Engineer: A site made of exposed backbone, polar loops and scattered hydrophobic side chains asks a binder to fit closely while replacing the hydrogen bonds that water would otherwise supply. Here that site is on a DUF4160 domain-containing protein from Bacteroidota, and the binder is a nanobody.

The target sequence is MGKILILANYIFLIYGTDIYEKRKHIHVTYTHRGYKRACKFWLEPDITLDLNKKGDFSESELNEIKKLIVEHKEILISQLELFYSNQPVKAIRK

The starting nanobody is QVQLQESGGGLVQAGGSLRLSCAASGYTGSFDEMGWYRQAPGKEREFVAAIDSDGNTAYADSVKGRFTISRDNAKNTVYLQMNSLKPEDTAVYYCAAASVDEDDDNYWGQGTQVTVSS

Predicted starting complex, target first:
Amino acid sequence: MGKILILANYIFLIYGTDIYEKRKHIHVTYTHRGYKRACKFWLEPDITLDLNKKGDFSESELNEIKKLIVEHKEILISQLELFYSNQPVKAIRK
Amino acid sequence: QVQLQESGGGLVQAGGSLRLSCAASGYTGSFDEMGWYRQAPGKEREFVAAIDSDGNTAYADSVKGRFTISRDNAKNTVYLQMNSLKPEDTAVYYCAAASVDEDDDNYWGQGTQVTVSS
């Protein structure tokens, strides 16, 4: 697992079990008072929600998460490249 | 504090087998993912295998069919069964563990040496 970016309570990560998935993607987790929510977005060809991995997020919350992914795309891609190259990845915290 | 301790490394003849273990202590939950990495002298660390809490696995191409990862969730322990060992498998093997609900980096073990002689 590689934690890539942390924005307040949002953790952007990739699983080691997905290291050979050719299509770039990102998992996003949110925890509040022990309640955990997680979704998955594809980063290629466009930033799109994985419809099978919406989590317990509302449509409005998913749109907010998508905006954060778009805003930080350069950081996310740079960190993912380190992970796919088997290099140590430290989460960037903002 | 969380500590990961590897065991089961050693010297083995080519074609032989070893079983690595990694036990976690000081962690009150279960990890969402555990895995194995290795580093040979003068080389970068490389991925070997990973297993998540649902039992999904992934392997590096160089070890597929020879290595098997497994876990015992009750013991917070991950295993690596290494069969048909080759001199190219010689490395320090590192255990890693992580949880999605923690903002900490991955936990790493100290490493265990595996040496495969021809």
């Amino acid at each position: 697992m590689g934690k890539i970016l942390i924005l307040a309570n949002y953790i952007f990560l990739i699983y080691g079990t997905d290291i050979y998935e050719k299509r770039k993607h990102i998992h996003v987790t949110y925890t509040h008072r022990g309640y955990k929510r997680a979704c998955k977005f594809w980063l290629e060809p466009d930033i799109t929600l994985d419809l099978n991995k919406k989590g317990d997020f509302s449509e409005s919350e998913l749109n907010e998460i998508k905006k954060l992914i778009v805003e930080h795309k350069e950081i996310l891609i740079s960190q993912l490249e380190l992970f796919y190259s088997n290099q140590p990845v430290k989460a960037i915290r903002k | 504090q969380v500590q990961l301790q590897e065991s089961g490394g050693g010297l083995v003849q080519a074609g032989g087998s070893l079983r690595l273990s990694c036990a976690a202590s000081g962690y009150t939950g279960s990890f969402d993912e555990m895995g194995w990495y290795r580093q040979a002298p003068g080389k970068e660390r490389e991925f070997v295998a990973a297993i998540d809490s649902d039992g999904n696995t992934a392997y590096a191409d160089s070890v597929k069919g020879r290595f098997t990862i497994s876990r015992d969730n009750a013991k917070n322990t991950v295993y690596l069964q290494m069969n048909s060992l080759k001199p190219e498998d010689t490395a320090v093997y590192y255990c890693a563990a992580a949880s999605v609900d923690e903002d900490d980096d991955n936990y790493w073990g100290q490493g265990t040496q595996v040496t495969v002689s021809s």

Analyst: Every structure and outcome here is computed, and none has been checked by experiment. Residues are numbered sequentially along each chain, not by an antibody scheme. Each mutation is made on the working design, the best so far, and compared with it.

Engineer: The first trial changes alanine 58 to glycine in CDR2, where the methyl group rests against target Thr17. Can this variant out-bind the starting design?

Analyst: Yes, it is predicted to, by a large margin, and it becomes the working design. Gly58 only grazes target Gly16, Thr17, Ile19 and Tyr20. However, the binder's framework residue Phe47 gains contact with target Gly16 and a backbone-to-backbone hydrogen bond with target Asn86. Removing the methyl, or freeing the backbone, probably lets the nanobody settle more closely.

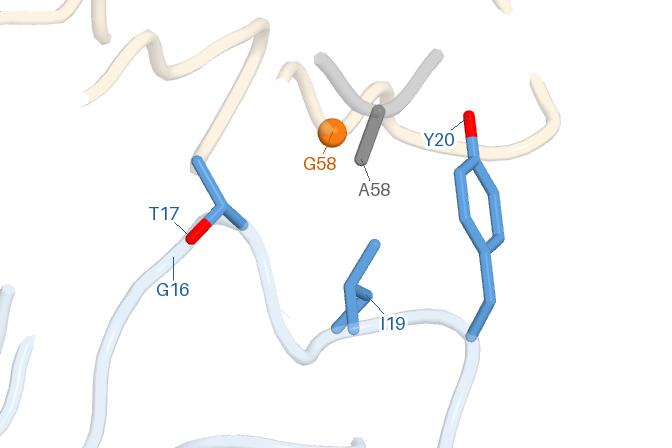
Alanine 58 to glycine, with the old side chain in gray, the new residue in orange and target Gly16, Thr17, Ile19 and Tyr20 in blue. Dashes in these pictures mark polar contacts in a single prediction; only those that persist from model to model count as bonds in the text.

Engineer: Next is glutamate 33 to alanine in CDR1. The glutamate lies against target Met1 and Tyr15, and hydrogen-bonds to the Thr17 side chain and the backbone of Met1, Gly16 and Thr17. Is this variant worse at binding?

Analyst: Yes, it is predicted to be far worse, so Glu33 stays. The variant cannot be placed reliably on the target, leaving no new contacts to describe. A methyl cannot accept hydrogen bonds, so the likely cause is the loss of a polar anchor.

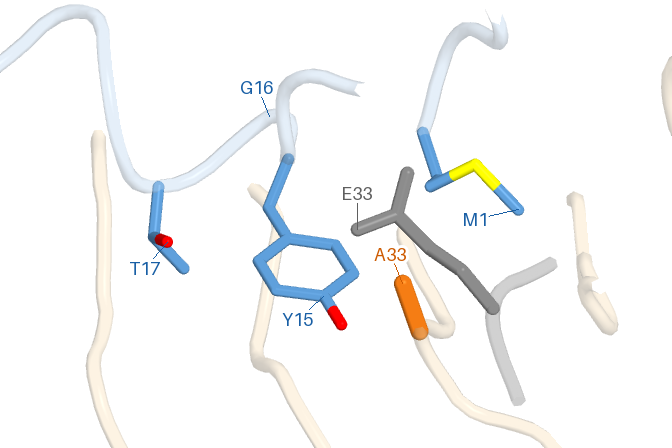
Glutamate 33 to alanine, beside target Met1, Tyr15, Gly16 and Thr17.

Engineer: In CDR2, Asn56 only brushes target Thr17. I'm curious whether asparagine 56 to arginine leaves the target bound more firmly.

Analyst: Yes, more firmly in the prediction, and Arg56 is carried forward. The arginine also just brushes Thr17, so the contacts do not explain the gain.

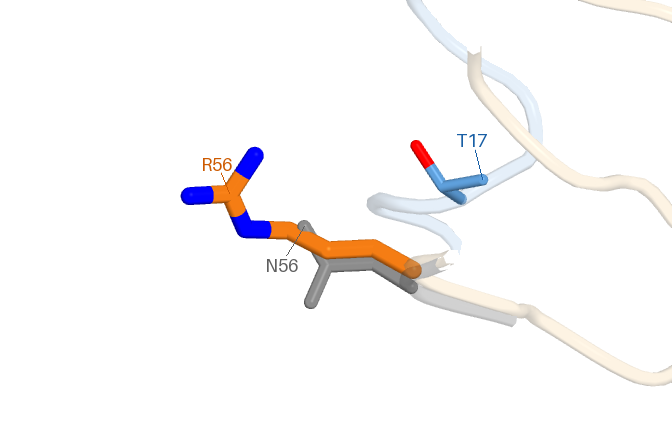
Asparagine 56 to arginine, near target Thr17.

Engineer: In CDR3, Ala98 sits against target Met1. With alanine 98 to leucine, does the nanobody hold on more tightly?

Analyst: Seemingly yes; predicted binding improves, and Leu98 joins the working design. It reaches target Gly2, Lys3 and Tyr15. Binder Tyr37 gains a hydrogen bond to the target's Met1 backbone, while binder Asp52 and Trp108 meet target Thr17 and Pro88, respectively. In exchange, target Met1 loses its hydrogen bond with binder Glu33 and its contact with binder Val100, and binder Asp103 leaves target Ile6. The larger hydrophobic side chain plausibly fills space that alanine leaves open, with the interface adjusting around it.

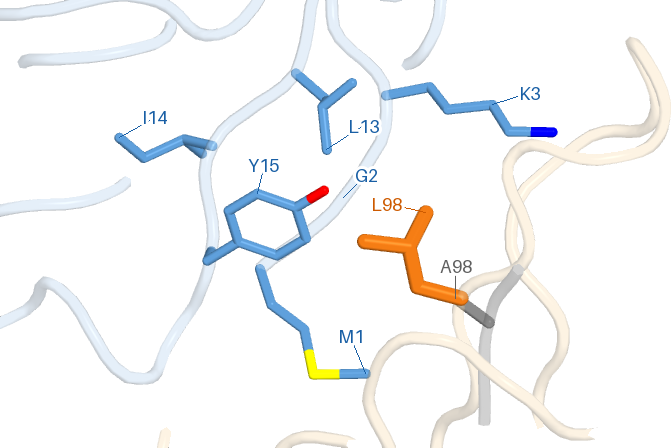
Alanine 98 to leucine, among target Met1, Gly2, Lys3, Leu13, Ile14 and Tyr15.

Engineer: Binder Glu33 now touches target Met1 and Tyr15 and hydrogen-bonds to Gly16 and Thr17. Can a variant changing glutamate 33 to aspartate out-bind the working design?

Analyst: No, it ties in the prediction, and Glu33 remains. Aspartate keeps the Met1 and Tyr15 contacts and the bond to the Gly16 backbone, but loses the bonds to Thr17. The backbone of binder Thr57 picks up that threonine as binder Asp52 leaves it, and binder Leu98 shifts toward target Met1 and Leu13. Set beside the alanine result, this suggests that the carboxylate matters more than its exact reach.

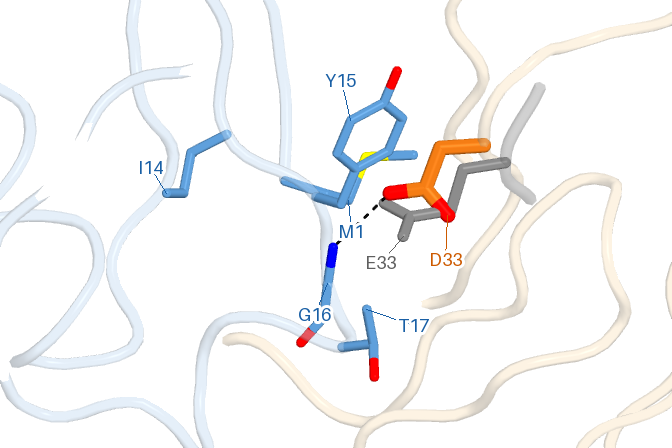
Glutamate 33 to aspartate, with target Met1, Ile14, Tyr15, Gly16 and Thr17.

Engineer: In the current working design, Arg56 forms a salt bridge with target Asp18. Is binding worse on reverting arginine 56 to asparagine?

Analyst: No, computed binding is equivalent, and Arg56 is retained. Asparagine gives up the salt bridge and makes only glancing contact with target Thr17. Arginine's earlier advantage is therefore not evident with Leu98 present. The charge pair may repay little more than the cost of shedding its water.

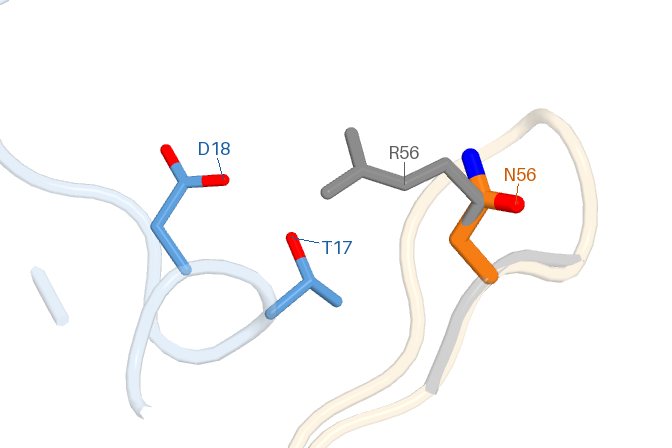
Arginine 56 to asparagine, beside target Thr17 and Asp18.

Engineer: Val100 in CDR3 lies against target Leu13, Thr29 and Lys36. I wonder whether valine 100 to phenylalanine leaves the target more firmly bound.

Analyst: No, just as firmly, as modelled, so valine stays. The ring keeps those partners and adds target Tyr15. There seems to be room for an aromatic side chain, but no net reward for the extra hydrophobic surface.

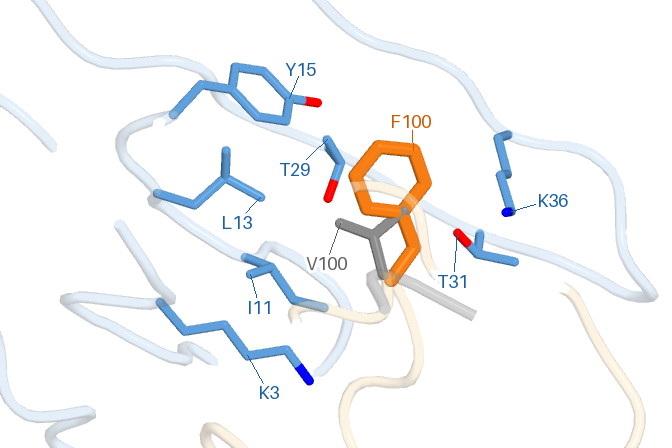
Valine 100 to phenylalanine, among target residues including Leu13, Tyr15, Thr29 and Lys36.

Engineer: Asp52 in CDR2 rests on target Thr17. Does changing aspartate 52 to serine tighten the hold?

Analyst: Seemingly not; the predicted grip stays similar, and Asp52 is kept. Serine scarcely reaches Thr17, while binder Arg56 gains a hydrogen bond to it. That bond may compensate, or the aspartate contact may contribute little to begin with.

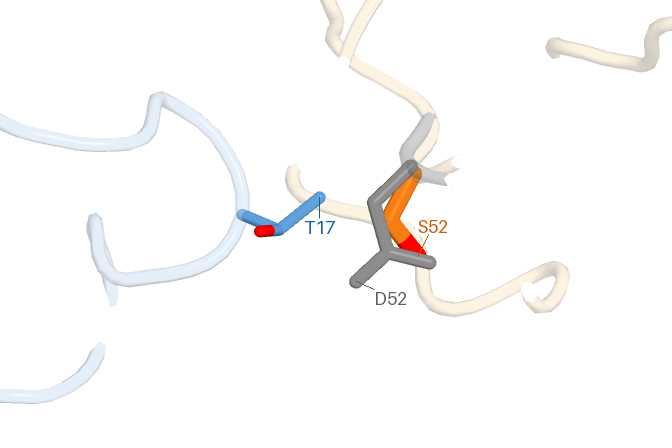
Aspartate 52 to serine, near target Thr17.

Engineer: Back in CDR3, leucine 98 to proline replaces the side chain touching target Gly2, Lys3 and Tyr15. Is this variant a stronger binder?

Analyst: No, it is predicted to be much weaker, and Leu98 stays. Proline contacts target Met1 instead. Binder Asp32 gains packing and a hydrogen bond with target Tyr15, and binder Glu33 regains its bond to the Met1 backbone. But framework Tyr37 and Arg45 come away from target Pro88, and Phe47 loses its backbone bond with target Asn86. Proline lacks leucine's reach, restricts the backbone and has no amide hydrogen, so it may both vacate the space and disturb how the framework sits.

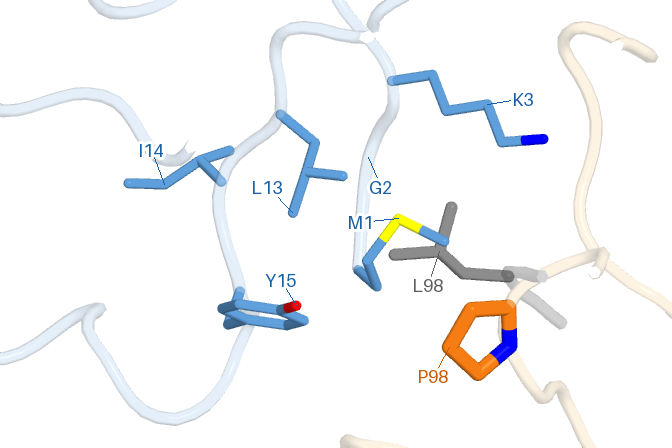
Leucine 98 to proline, among target Met1, Gly2, Lys3, Leu13, Ile14 and Tyr15.

Engineer: Valine 100 to glycine removes the CDR3 side chain that meets target Leu13, Thr29 and Lys36. Can that variant out-bind the working design?

Analyst: No, the prediction is a tie, and valine remains. Glycine only skims target Ile11 and Thr31. Binder Ser99 and the Asp101 backbone gain hydrogen bonds to target Lys3, while binder Glu102 trades its Lys3 bond for contact with Ile11. Binder Asp103 loses its backbone bond to target Arg93. Since both phenylalanine and glycine tie, the loop probably adapts to very different sizes here.

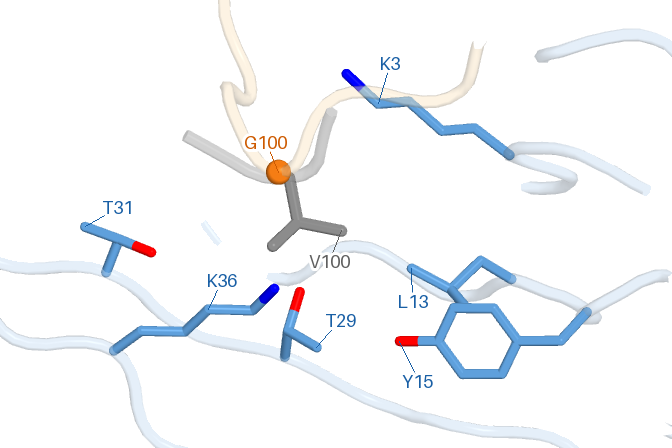
Valine 100 to glycine, with target Lys3, Leu13, Tyr15, Thr29, Thr31 and Lys36.

Engineer: Tyr59 in CDR2 hydrogen-bonds through its backbone to target Tyr20. Does tyrosine 59 to phenylalanine make binding worse?

Analyst: No, it is expected to be equivalent, and tyrosine is retained. Phenylalanine makes the same backbone bond, which presumably has no need of the ring's hydroxyl.

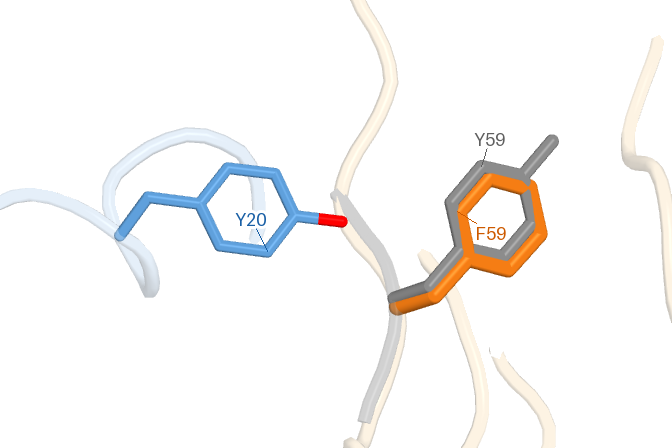
Tyrosine 59 to phenylalanine, beside target Tyr20.

Engineer: Ile51, also in CDR2, has only marginal contact with target Thr17. I'm curious whether isoleucine 51 to glutamine secures the target more firmly.

Analyst: No, about as firmly in the prediction, so isoleucine stays. Glutamine is just as peripheral to Thr17, and its amide apparently finds no partner on the target.

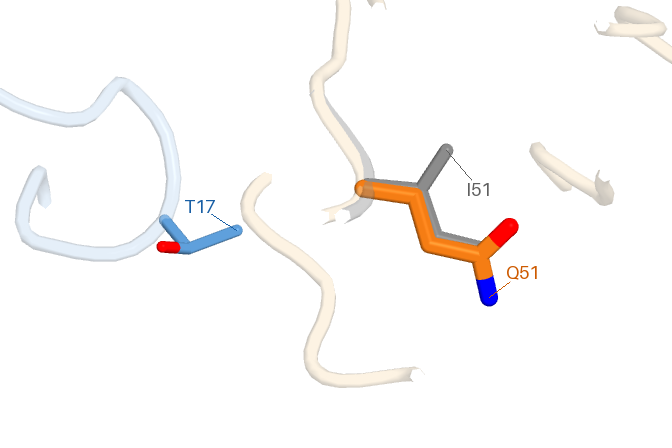
Isoleucine 51 to glutamine, near target Thr17.

Engineer: Glu102 in CDR3 makes a backbone hydrogen bond to target Lys3. With glutamate 102 to leucine, does the nanobody hold on more tightly?

Analyst: Seemingly not; its modelled grip is similar, and glutamate is kept. Leucine preserves the backbone bond. An acid near a lysine can look like an important charge pair, but this interaction appears to depend on the main chain.

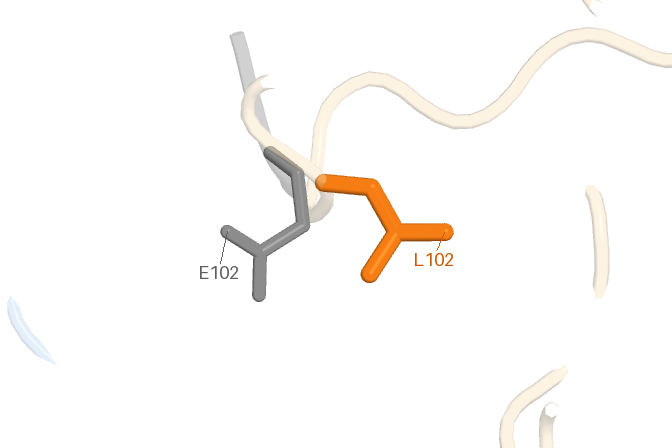
Glutamate 102 to leucine, with no target residue close enough to be drawn.

Engineer: Ser99 in the same loop also bonds to target Lys3 through its backbone. Does serine 99 to arginine give a stronger binder?

Analyst: No, an equivalent one by prediction, and serine remains. The backbone bond persists. Binder Val100 gains contact with target Tyr15 and a backbone bond to Thr29, and binder Asp101 pairs backbones with target His32. Meanwhile, target Lys36 loses its salt bridge with binder Asp32 and its contact with Val100. These gains and losses may roughly cancel.

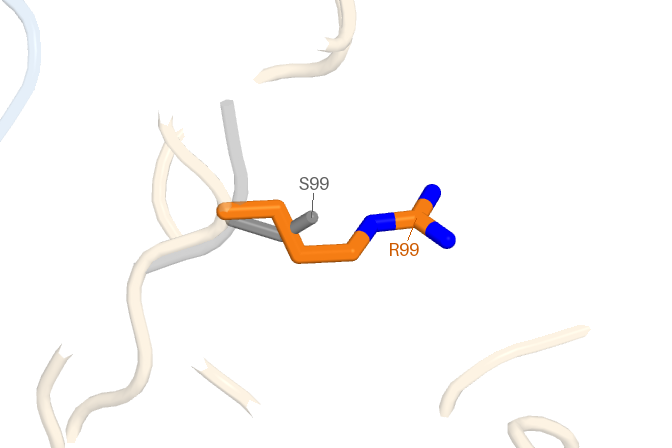
Serine 99 to arginine, with no target residue near enough to appear.

Engineer: Thr57 in CDR2 lightly touches target Thr17 and Tyr20. Can a variant changing threonine 57 to arginine out-bind the working design?

Analyst: No, the two are computed to tie, and threonine stays. Arginine touches the same residues just as lightly, so its added length and charge seem to go unused.

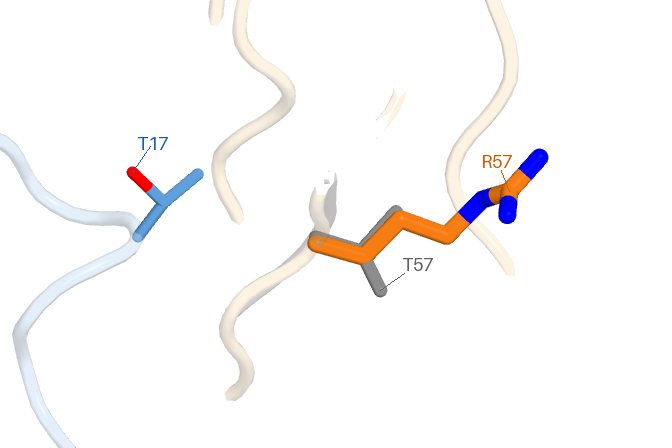
Threonine 57 to arginine, near target Thr17.

Engineer: Asp104 in CDR3 has a backbone hydrogen bond to target Lys3. Is binding worse with aspartate 104 to glutamate?

Analyst: No, predicted binding is equivalent, and aspartate is retained. Glutamate keeps both the backbone bond and the negative charge, which probably explains why the extra methylene matters so little.

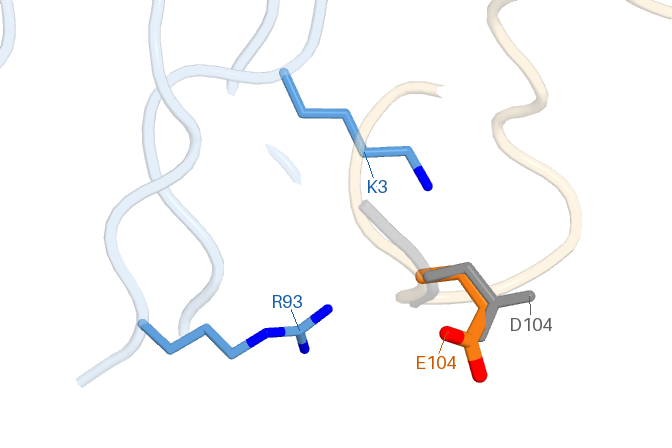
Aspartate 104 to glutamate, with target Lys3 and Arg93.

Engineer: Which design comes out best overall?

Analyst: The one combining alanine 58 to glycine, asparagine 56 to arginine and alanine 98 to leucine. It is predicted to bind far better than the starting nanobody, and its interface is modelled with confidence.

Its sequence is QVQLQESGGGLVQAGGSLRLSCAASGYTGSFDEMGWYRQAPGKEREFVAAIDSDGRTGYADSVKGRFTISRDNAKNTVYLQMNSLKPEDTAVYYCAALSVDEDDDNYWGQGTQVTVSS

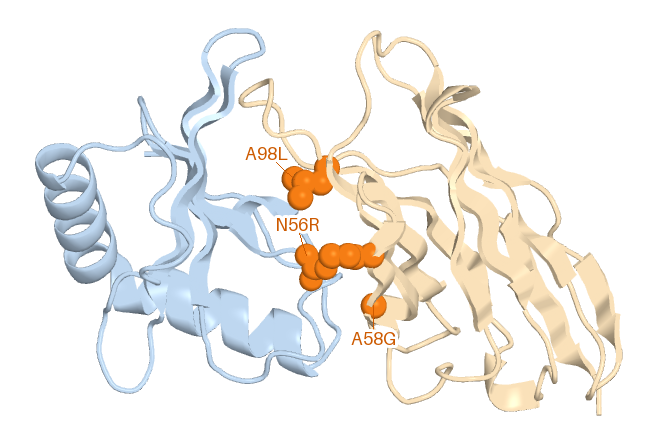
The whole final complex, with the target in pale blue, the binder in pale orange and the side chains that differ from the start as orange spheres.

Engineer: What does this target want from a binder?

Analyst: The predictions favor a carboxylate at binder position 33, from glutamate or aspartate, facing the target backbone around Gly16. They favor glycine over alanine at 58, beside the target's Thr17 loop, and leucine at 98, where it reaches target Gly2, Lys3 and Tyr15. Arginine is a reasonable choice at 56, though asparagine does as well once Leu98 is present.

The modelled interface also uses the framework, with Tyr37, Arg45 and Trp108 against target Pro88, and Phe47 bonded to target Asn86. Binder Asp32 pairs with target Lys36, and binder Asp103 and Asp105 with target Arg93. No trial mutates these binder residues, so their individual worth is uncertain.

Binder positions 59, 99, 102 and 104 bond through their backbones and tolerate the replacements tried, while the changes at 51, 52, 57 and 100 also make little predicted difference. What the predictions argue against is stripping the carboxylate from position 33, putting proline at 98, or restoring the methyl at 58.